Interviewer: What is the target, and which sequences are we starting from?

Designer: It is a Knr4/Smi1-like domain-containing protein from Microcoleaceae, possibly just one domain of it. The binder is a 73-residue minibinder with two helices and a loop-like tail.

Interviewer: Here is the target: MSKLYQNKNKKKLQPPGVDLKPLQIDETIVSGLLNKQRDGFKEELMSSMTKLIEQMESMGLINAESLFEDENFNVEEFEEKIKKILGNGSLDVTSKTLNRYLKYLKEKIEMPCYLTGAEEFLWEEEYLYGAGNPKDYEKLKKTNPSYTDIFSLEQFQGGVDEMDGIIVDVKRVNDNRKFALPLAELEVSDEDSGNYTLVEDYLTWFVNYL

And here is the starting binder: MNELFYKRLKRLLTILRTTQQILQKLEKSGDIDEEKQKKLEDRMQKVLKMIARLLNMGGFPNFDLDFFKIRIR

This is the structural model for those sequences.
């Protein structure tokens, strides 16, 4: 981030009195350094993935044969599906393609549509994996969206965001609180619903072509 | 092992496999799109980190994250 020390929400992340001087680094030098850091990166990544899968299998957490037996995902077929939705040859995630996808989902999503967090939300990580106080977590869940909540999809009036993608307006079923959430952070609760595939295809495109 | 933990693990592994397949197609096609390759590789690394975090939460704290030395933190 060339604006690493120009954070808009610095009051929340920095103690008072901390003066973070901006680093003045030539972009050409930074680009060259990043390219050098990536030497052997792909090989390390594939090795790390293989070791992690082997470790999980040795602990009985997964069955590697079962994990790879589902060869239903075909990249070429998937990309053809997305091209039909986007109406052009580009698969890149941009504001333009996000708006086209939004239009498609508005037309195809059937209401009612119930959603849950696909994963924990960022604010929850400190409490689930870190040192956050469990009593504070339960209190914060009352006013913040939790991955364990059930949401009703209400509207698509949040539009699109370059960073977070399609934003949906949802209502939490238990207390009727309203949130505007990235659709890419949500999952359709009913895996047998036609909406499930619509949202999962969007997620697959958004995270892999961004 | 509870059902939610296993569901989340399967979902992360599915994302990882899907991203890997897309990366393999890009490399196989011979197209020179280094920026896209880097983005997909970074995505795979992020997902591997998420899996390691999930495993630590599930009581498997000895997964060695040093395998992911190039990972963005």
């Amino acid at each position: 981030m060339s604006k690493l020390y120009q954070n808009k929400n610095k009051k929340k992340l920095q103690p008072p009195g901390v003066d973070l001087k901006p680093l003045q680094i030539d972009e050409t030098i930074v680009s060259g350094l990043l390219n050098k850091q990536r030497d052997g990166f792909k090989e390390e990544l594939m090795s790390s993935m293989t070791k992690l899968i082997e470790q999980m299998e040795s602990m009985g957490l997964i069955n590697a044969e079962s994990l790879f037996e589902d060869e239903n995902f075909n990249v070429e077929e998937f990309e053809e599906k997305i091209k039909k939705i986007l109406g052009n040859g580009s698969l890149d995630v941009t504001s333009k393609t996000l708006n086209r996808y939004l239009k498609y989902l508005k037309e195809k999503i059937e209401m009612p549509c119930y959603l849950t967090g696909a994963e924990e939300f960022l604010w929850e990580e400190e409490y689930l994996y870190g040192a956050g106080n469990p009593k504070d977590y339960e209190k914060l869940k009352k006013t913040n969206p939790s991955y364990t909540d059930i949401f009703s999809l209400e509207q698509f009036q949040g539009g699109v965001d370059e960073m977070d993608g399609i934003i949906v307006d949802v209502k939490r079923v238990n207390d009727n609180r309203k949130f505007a959430l990235p659709l890419a952070e949500l999952e359709v609760s009913d895996e047998d619903s036609g909406n499930y595939t619509l949202v999962e295809d969007y997620l697959t495109w958004f995270v892999n072509y961004l | 092992m509870n059902e939610l933990f296993y569901k989340r693990l399967k979902r992360l592994l599915t994302i990882l496999r899907t991203t890997q397949q897309i990366l393999q197609k890009l490399e196989k096609s011979g197209d020179i799109d280094e920026e896209k390759q880097k983005k997909l590789e970074d995505r795979m690394q992020k997902v591997l980190k998420m899996i390691a975090r999930l495993l630590n939460m599930g009581g498997f704290p000895n997964f060695d994250l040093d395998f992911f030395k190039i990972r963005i933190r």

Where do they meet?

Designer: The site includes a helical stretch of the target with hydrophobic residues such as F41, L45, M49 and M56, a patch around F73 and N208, and several glutamates. All the structures and outcomes here come from computer prediction, not measurement. Each step is compared with the parent sequence, the best design up to that point.

Interviewer: The first step changes the binder's M to L at position 1 and R to Q at position 11. What happens?

Designer: The pair is predicted to be strongly damaging. M1, at the chain's tip, has no stable contact, whereas R11 in the first helix forms salt bridges with the target's E187 and E200. The variant cannot be placed reliably on the target. Neutral glutamine cannot make those bridges, a plausible cause, though the mutations are not tested separately.

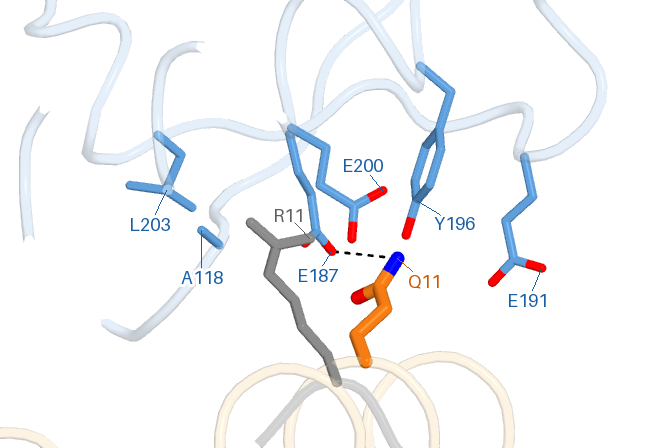
R to Q at binder position 11 near target E187 and E200, with the old side chain gray, the new one orange and target residues blue. Dashes in these pictures mark polar contacts in a single prediction; a bond that most other predictions lack is treated as absent in the text.

Interviewer: What about L to I at position 13, also in the first helix?

Designer: That is predicted to be tolerated, with no real gain, so the parent sequence stays. Leucine rests against the target's L67. Isoleucine keeps that contact and reaches M56 as the binder shifts, so a similar hydrophobic side chain seems to serve equally well.

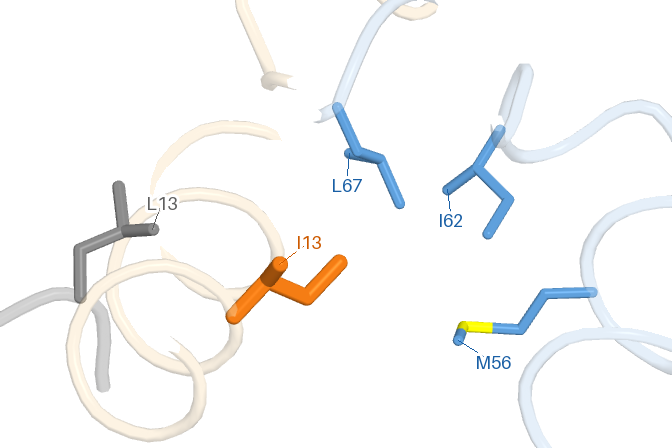
L to I at position 13 beside target M56, I62 and L67, with the old binder overlaid on the new pose.

Interviewer: And E to M at position 27, toward the end of that helix?

Designer: By the model, this variant is less likely to bind. E27 forms a salt bridge with the target's K42, while methionine lies against F41 instead. The binder moves, and its K39 loses a hydrogen bond to the target's L210 backbone, among other rearrangements. The hydrophobic contact apparently does not repay the lost charge pair.

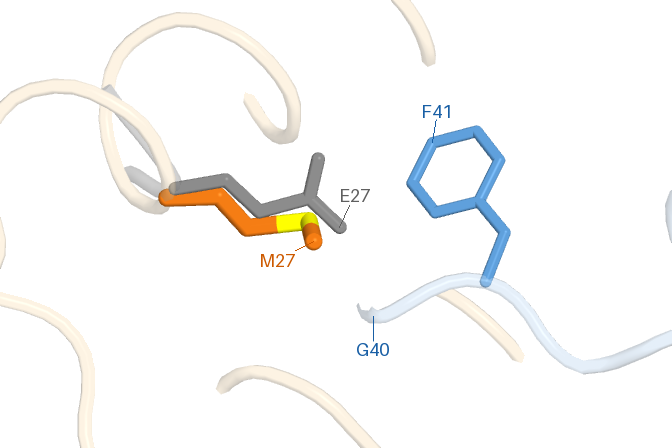
E to M at position 27 near target G40 and F41, with the old binder overlaid on the new pose.

Interviewer: Next are L to V at position 13 and K to N at position 38, in the second helix.

Designer: Together they are predicted to be tolerated, leaving the parent sequence in place. Valine still touches the target's L67. The binder's K38 hydrogen-bonds to target N35 and leans on target R38, while asparagine both touches and hydrogen-bonds to that arginine. Keeping one contact and exchanging another may explain the even result.

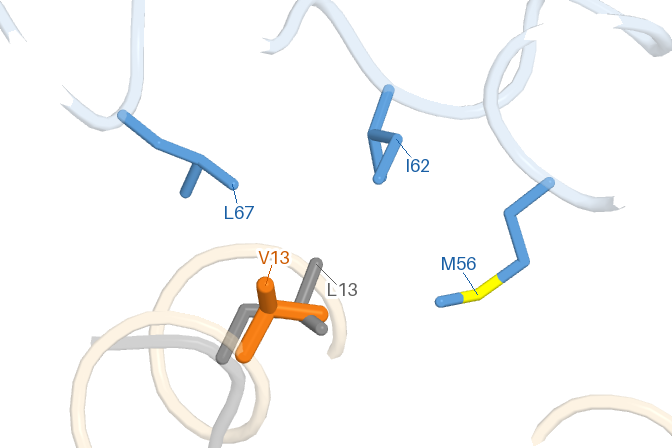
L to V at position 13, with target M56, I62 and L67.

Interviewer: How do L to I at position 4 and K to M at position 36 fare?

Designer: The model makes this variant far less likely to bind. L4, in the first helix, has no lasting target contact, and K36, in the second, only grazes the target's D92, N208 and Y209. Yet the variant has no dependable bound arrangement. Such faint contacts do not explain the drop, and neither mutation can be singled out.

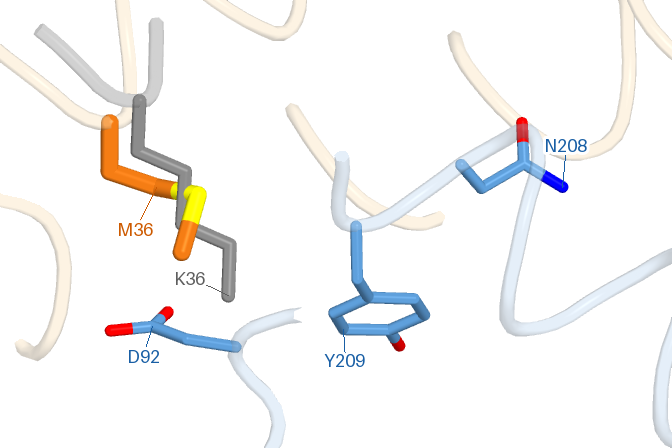
K to M at position 36, with target D92, N208 and Y209.

Interviewer: What does L to F at position 48, in the second helix, do?

Designer: It is predicted to be damaging. Leucine sits against the target's M49, and phenylalanine touches S48 and L52 as well. More contact is not necessarily a better fit: the rigid ring may be too bulky here, although the contacts alone do not show why it loses.

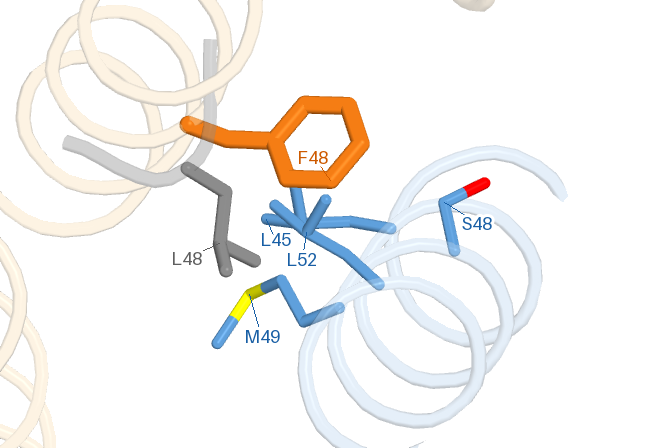
L to F at position 48 among target L45, S48, M49 and L52.

Interviewer: And M to Q at position 44, a turn earlier?

Designer: That single mutation is predicted to be severely damaging. M44 nestles against the target's L45 and M46, and with glutamine the model finds no convincing placement for the binder. The side chains are similar in length, so polarity is the likely problem. An amide gives up hydrogen bonds to water when buried, and these hydrophobic side chains offer none in return.

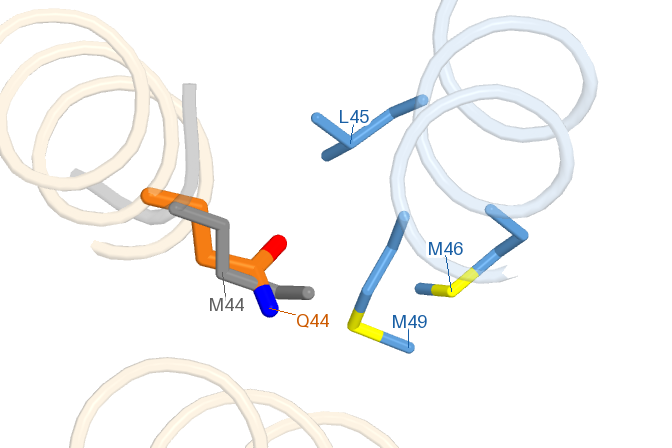
M to Q at position 44 near target L45, M46 and M49, with the variant overlaid on the earlier pose.

Interviewer: What about M to N at position 44 together with F to Q at position 68, in the tail?

Designer: This variant is much less likely to bind, by the model. In the parent sequence M44 meets the target's L45 and M46, and F68 lies on its S48. After the mutations, the binder's position is again uncertain. That fits a need for hydrophobicity at 44, but the share due to 68 is unknown.

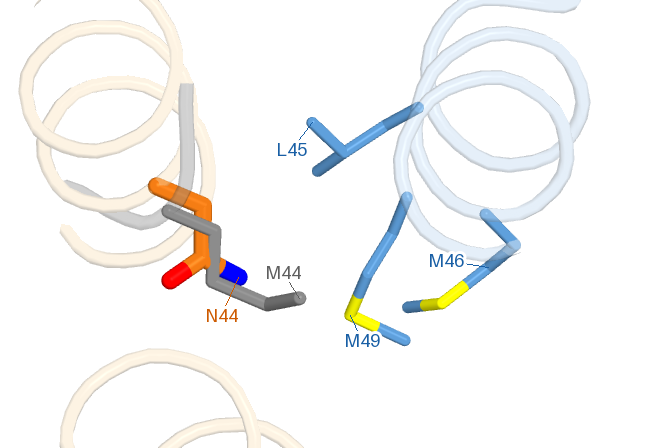
M to N at position 44 near target L45, M46 and M49, with the variant overlaid on the earlier pose.

Interviewer: Back in the first helix, what comes of I to M at position 22?

Designer: The prediction is that it is damaging. Isoleucine fits among the target's F73, V75, N208 and Y209. Methionine loses F73, and as the binder shifts, its K25 leaves target V75 and its L40 leaves target N208. Isoleucine's compact, branched shape probably suits this patch better than a flexible chain.

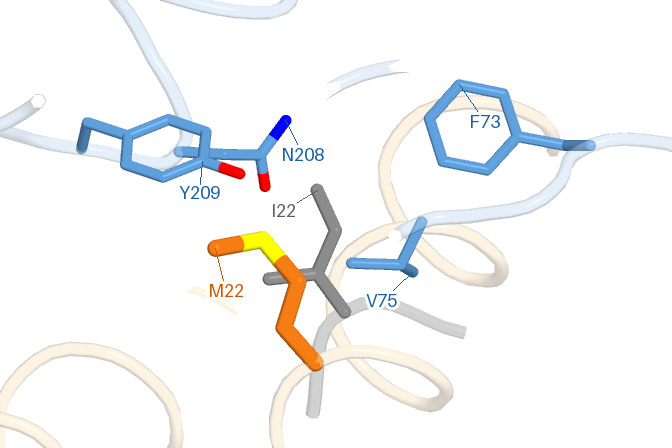
I to M at position 22 among target F73, V75, N208 and Y209.

Interviewer: And L to K at position 16, in the same helix?

Designer: With lysine, the binder is less likely to bind, according to the model. Both side chains touch the target's M49, but lysine brings a charge to a hydrophobic neighbor and finds no salt bridge. That probably costs more than is gained from a new bridge between binder R17 and target D70.

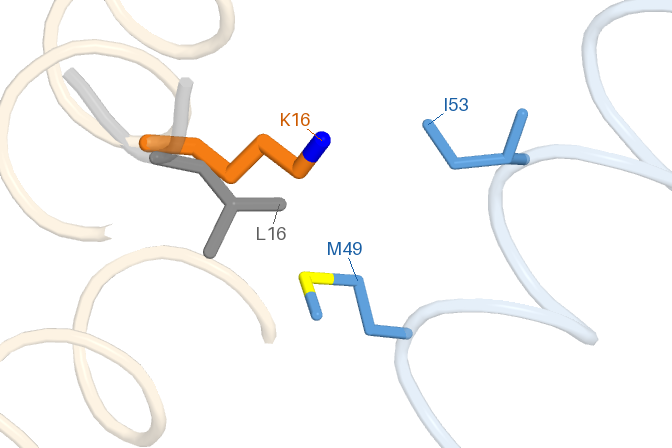
L to K at position 16, with target M49 and I53.

Interviewer: How about D to Q at position 42, in the second helix?

Designer: This is predicted to be damaging. Aspartate forms a salt bridge with the target's R38, whereas glutamine holds no consistent contact, and the binder shifts. The negative charge seems to be what that arginine needs.

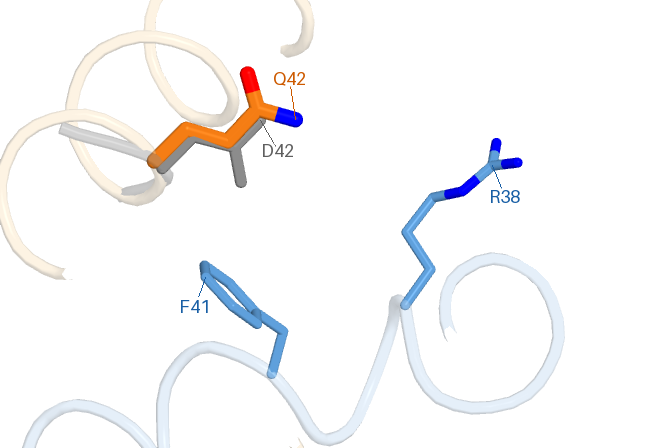
D to Q at position 42, with target R38 and F41.

Interviewer: Now take Y to Q at position 6 and K to H at position 25, both in the first helix.

Designer: The combination is predicted to be advantageous and becomes the parent sequence. Position 6 only brushes the target's L61, before and after. Histidine keeps lysine's contacts with target V75 and E76 but gives up its salt bridge to E79. The contacts do not account for the gain, and neither mutation can take the credit alone.

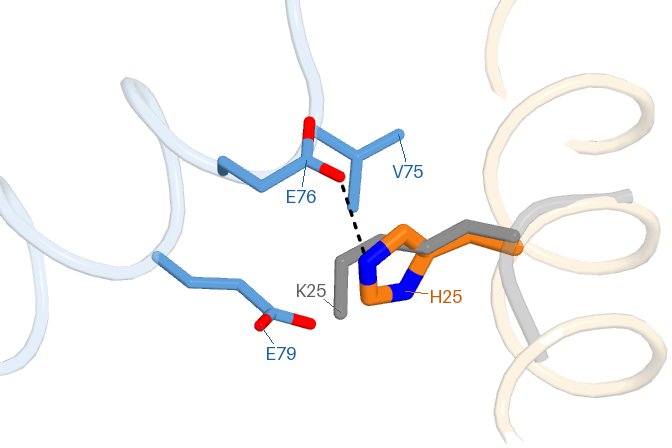
K to H at position 25, with target V75, E76 and E79.

Interviewer: What follows from L to K at position 54, in the second helix?

Designer: By the model, the variant is more likely to bind, so K54 is carried forward. Leucine has no persistent partner, while lysine forms a salt bridge with the target's E120. The binder shifts and its F68 leaves target S48 and L52, but adding a positive charge beside an acidic loop appears to outweigh that.

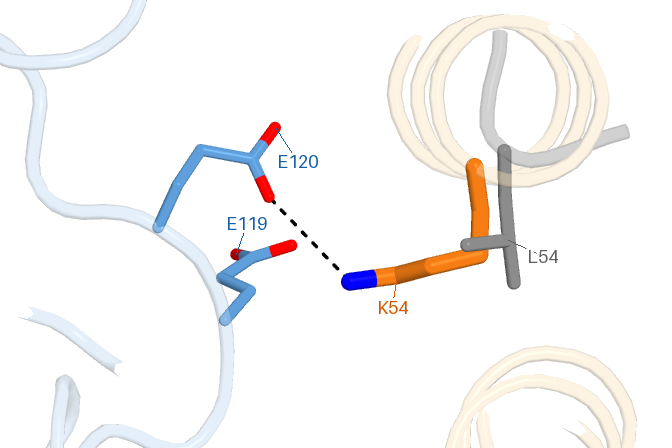
L to K at position 54, with target E119 and E120.

Interviewer: And K to H at position 36?

Designer: It is predicted to be advantageous and joins the parent sequence. By this stage, K36 hydrogen-bonds to the backbone of the target's N208. Histidine keeps that bond and also rests against Y209, while the binder adjusts and its F67 meets target K51. A ring that can both hydrogen-bond and lie against tyrosine plausibly suits this spot.

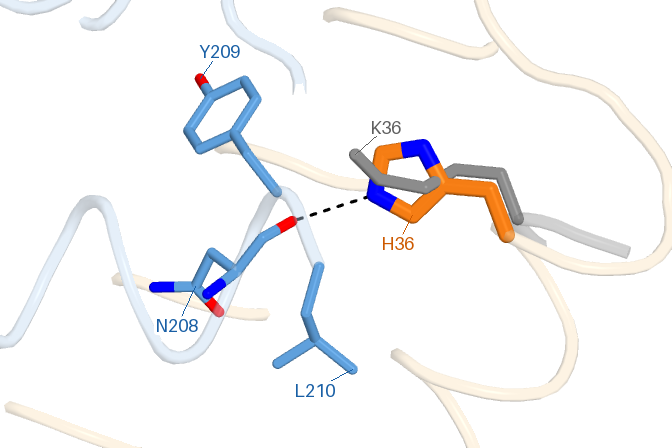
K to H at position 36, with target N208, Y209 and L210.

Interviewer: What about I to L at position 22 with Q to D at position 24, in the first helix?

Designer: The model predicts this pair to be highly damaging, and it is dropped. Leucine retains the target's F73, V75 and N208 but loses Y209. Q24 has no regular partner, and aspartate gains a salt bridge to target K42, yet the binder shifts and its Q20 leaves target M49. The result fits a preference for isoleucine at 22, though D24 may contribute.

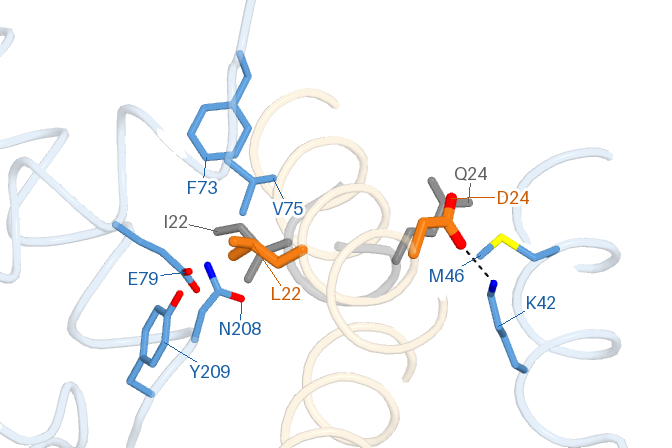
I to L at position 22 and Q to D at position 24, with target K42, F73, V75, N208 and Y209.

Interviewer: And Q to L at position 21 with G to A at position 58, one in each helix?

Designer: These are predicted to be tolerated, without improving on the parent sequence. Leucine touches the target's F73 just as glutamine does, and neither residue at 58 keeps a target contact. Binder F67 trades target K51 for S48, but little else changes.

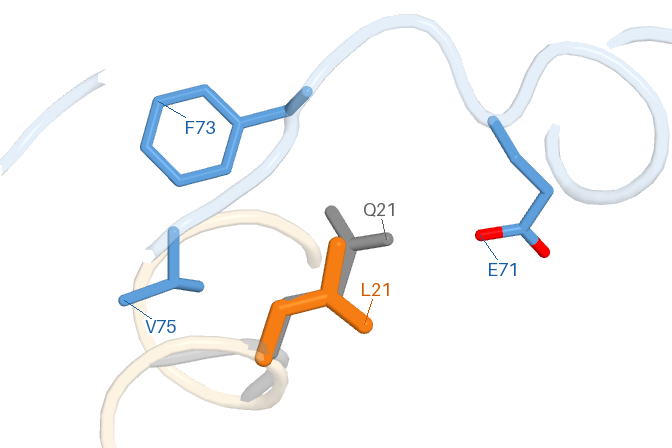
Q to L at position 21, with target E71, F73 and V75.

Interviewer: Which design is best overall?

Designer: The one carrying Q6, H25, H36 and K54, which the model finds far more likely to bind than the start. Its sequence is: MNELFQKRLKRLLTILRTTQQILQHLEKSGDIDEEHQKKLEDRMQKVLKMIARKLNMGGFPNFDLDFFKIRIR

In its confidently predicted complex, H25 hydrogen-bonds to the target's E79, K54 bridges both E119 and E120, and F68 is back against S48 and L52.

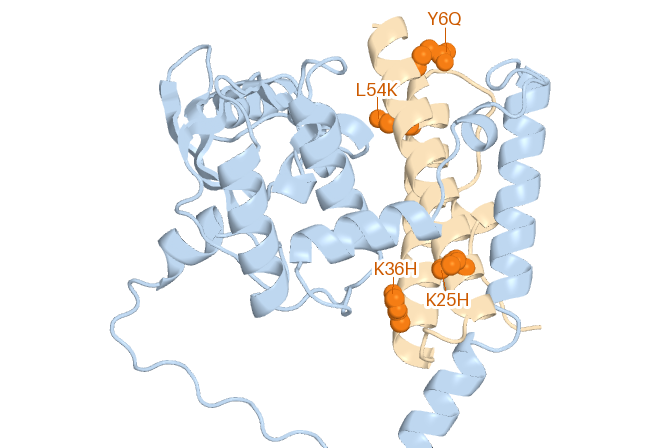
The final complex, with the target pale blue, the binder pale orange and side chains that differ from the start as orange spheres.

Interviewer: So what does this target want from a binder?

Designer: The predictions favor hydrophobic side chains along the target's L45, M46 and M49: methionine at binder position 44 and leucines at 16 and 48. They favor isoleucine at 22 against target F73 and Y209, and histidine at 36 beside N208 and Y209. Position 13 accepts leucine, isoleucine or valine.

Around these, they favor complementary charges: binder E27 for target K42, D42 for R38, K54 for E119 and E120, and probably R11 for E187 and E200. The changes they argue against are removing those charges, putting polar side chains at 16 or 44, enlarging 48 to an aromatic ring, and reshaping 22.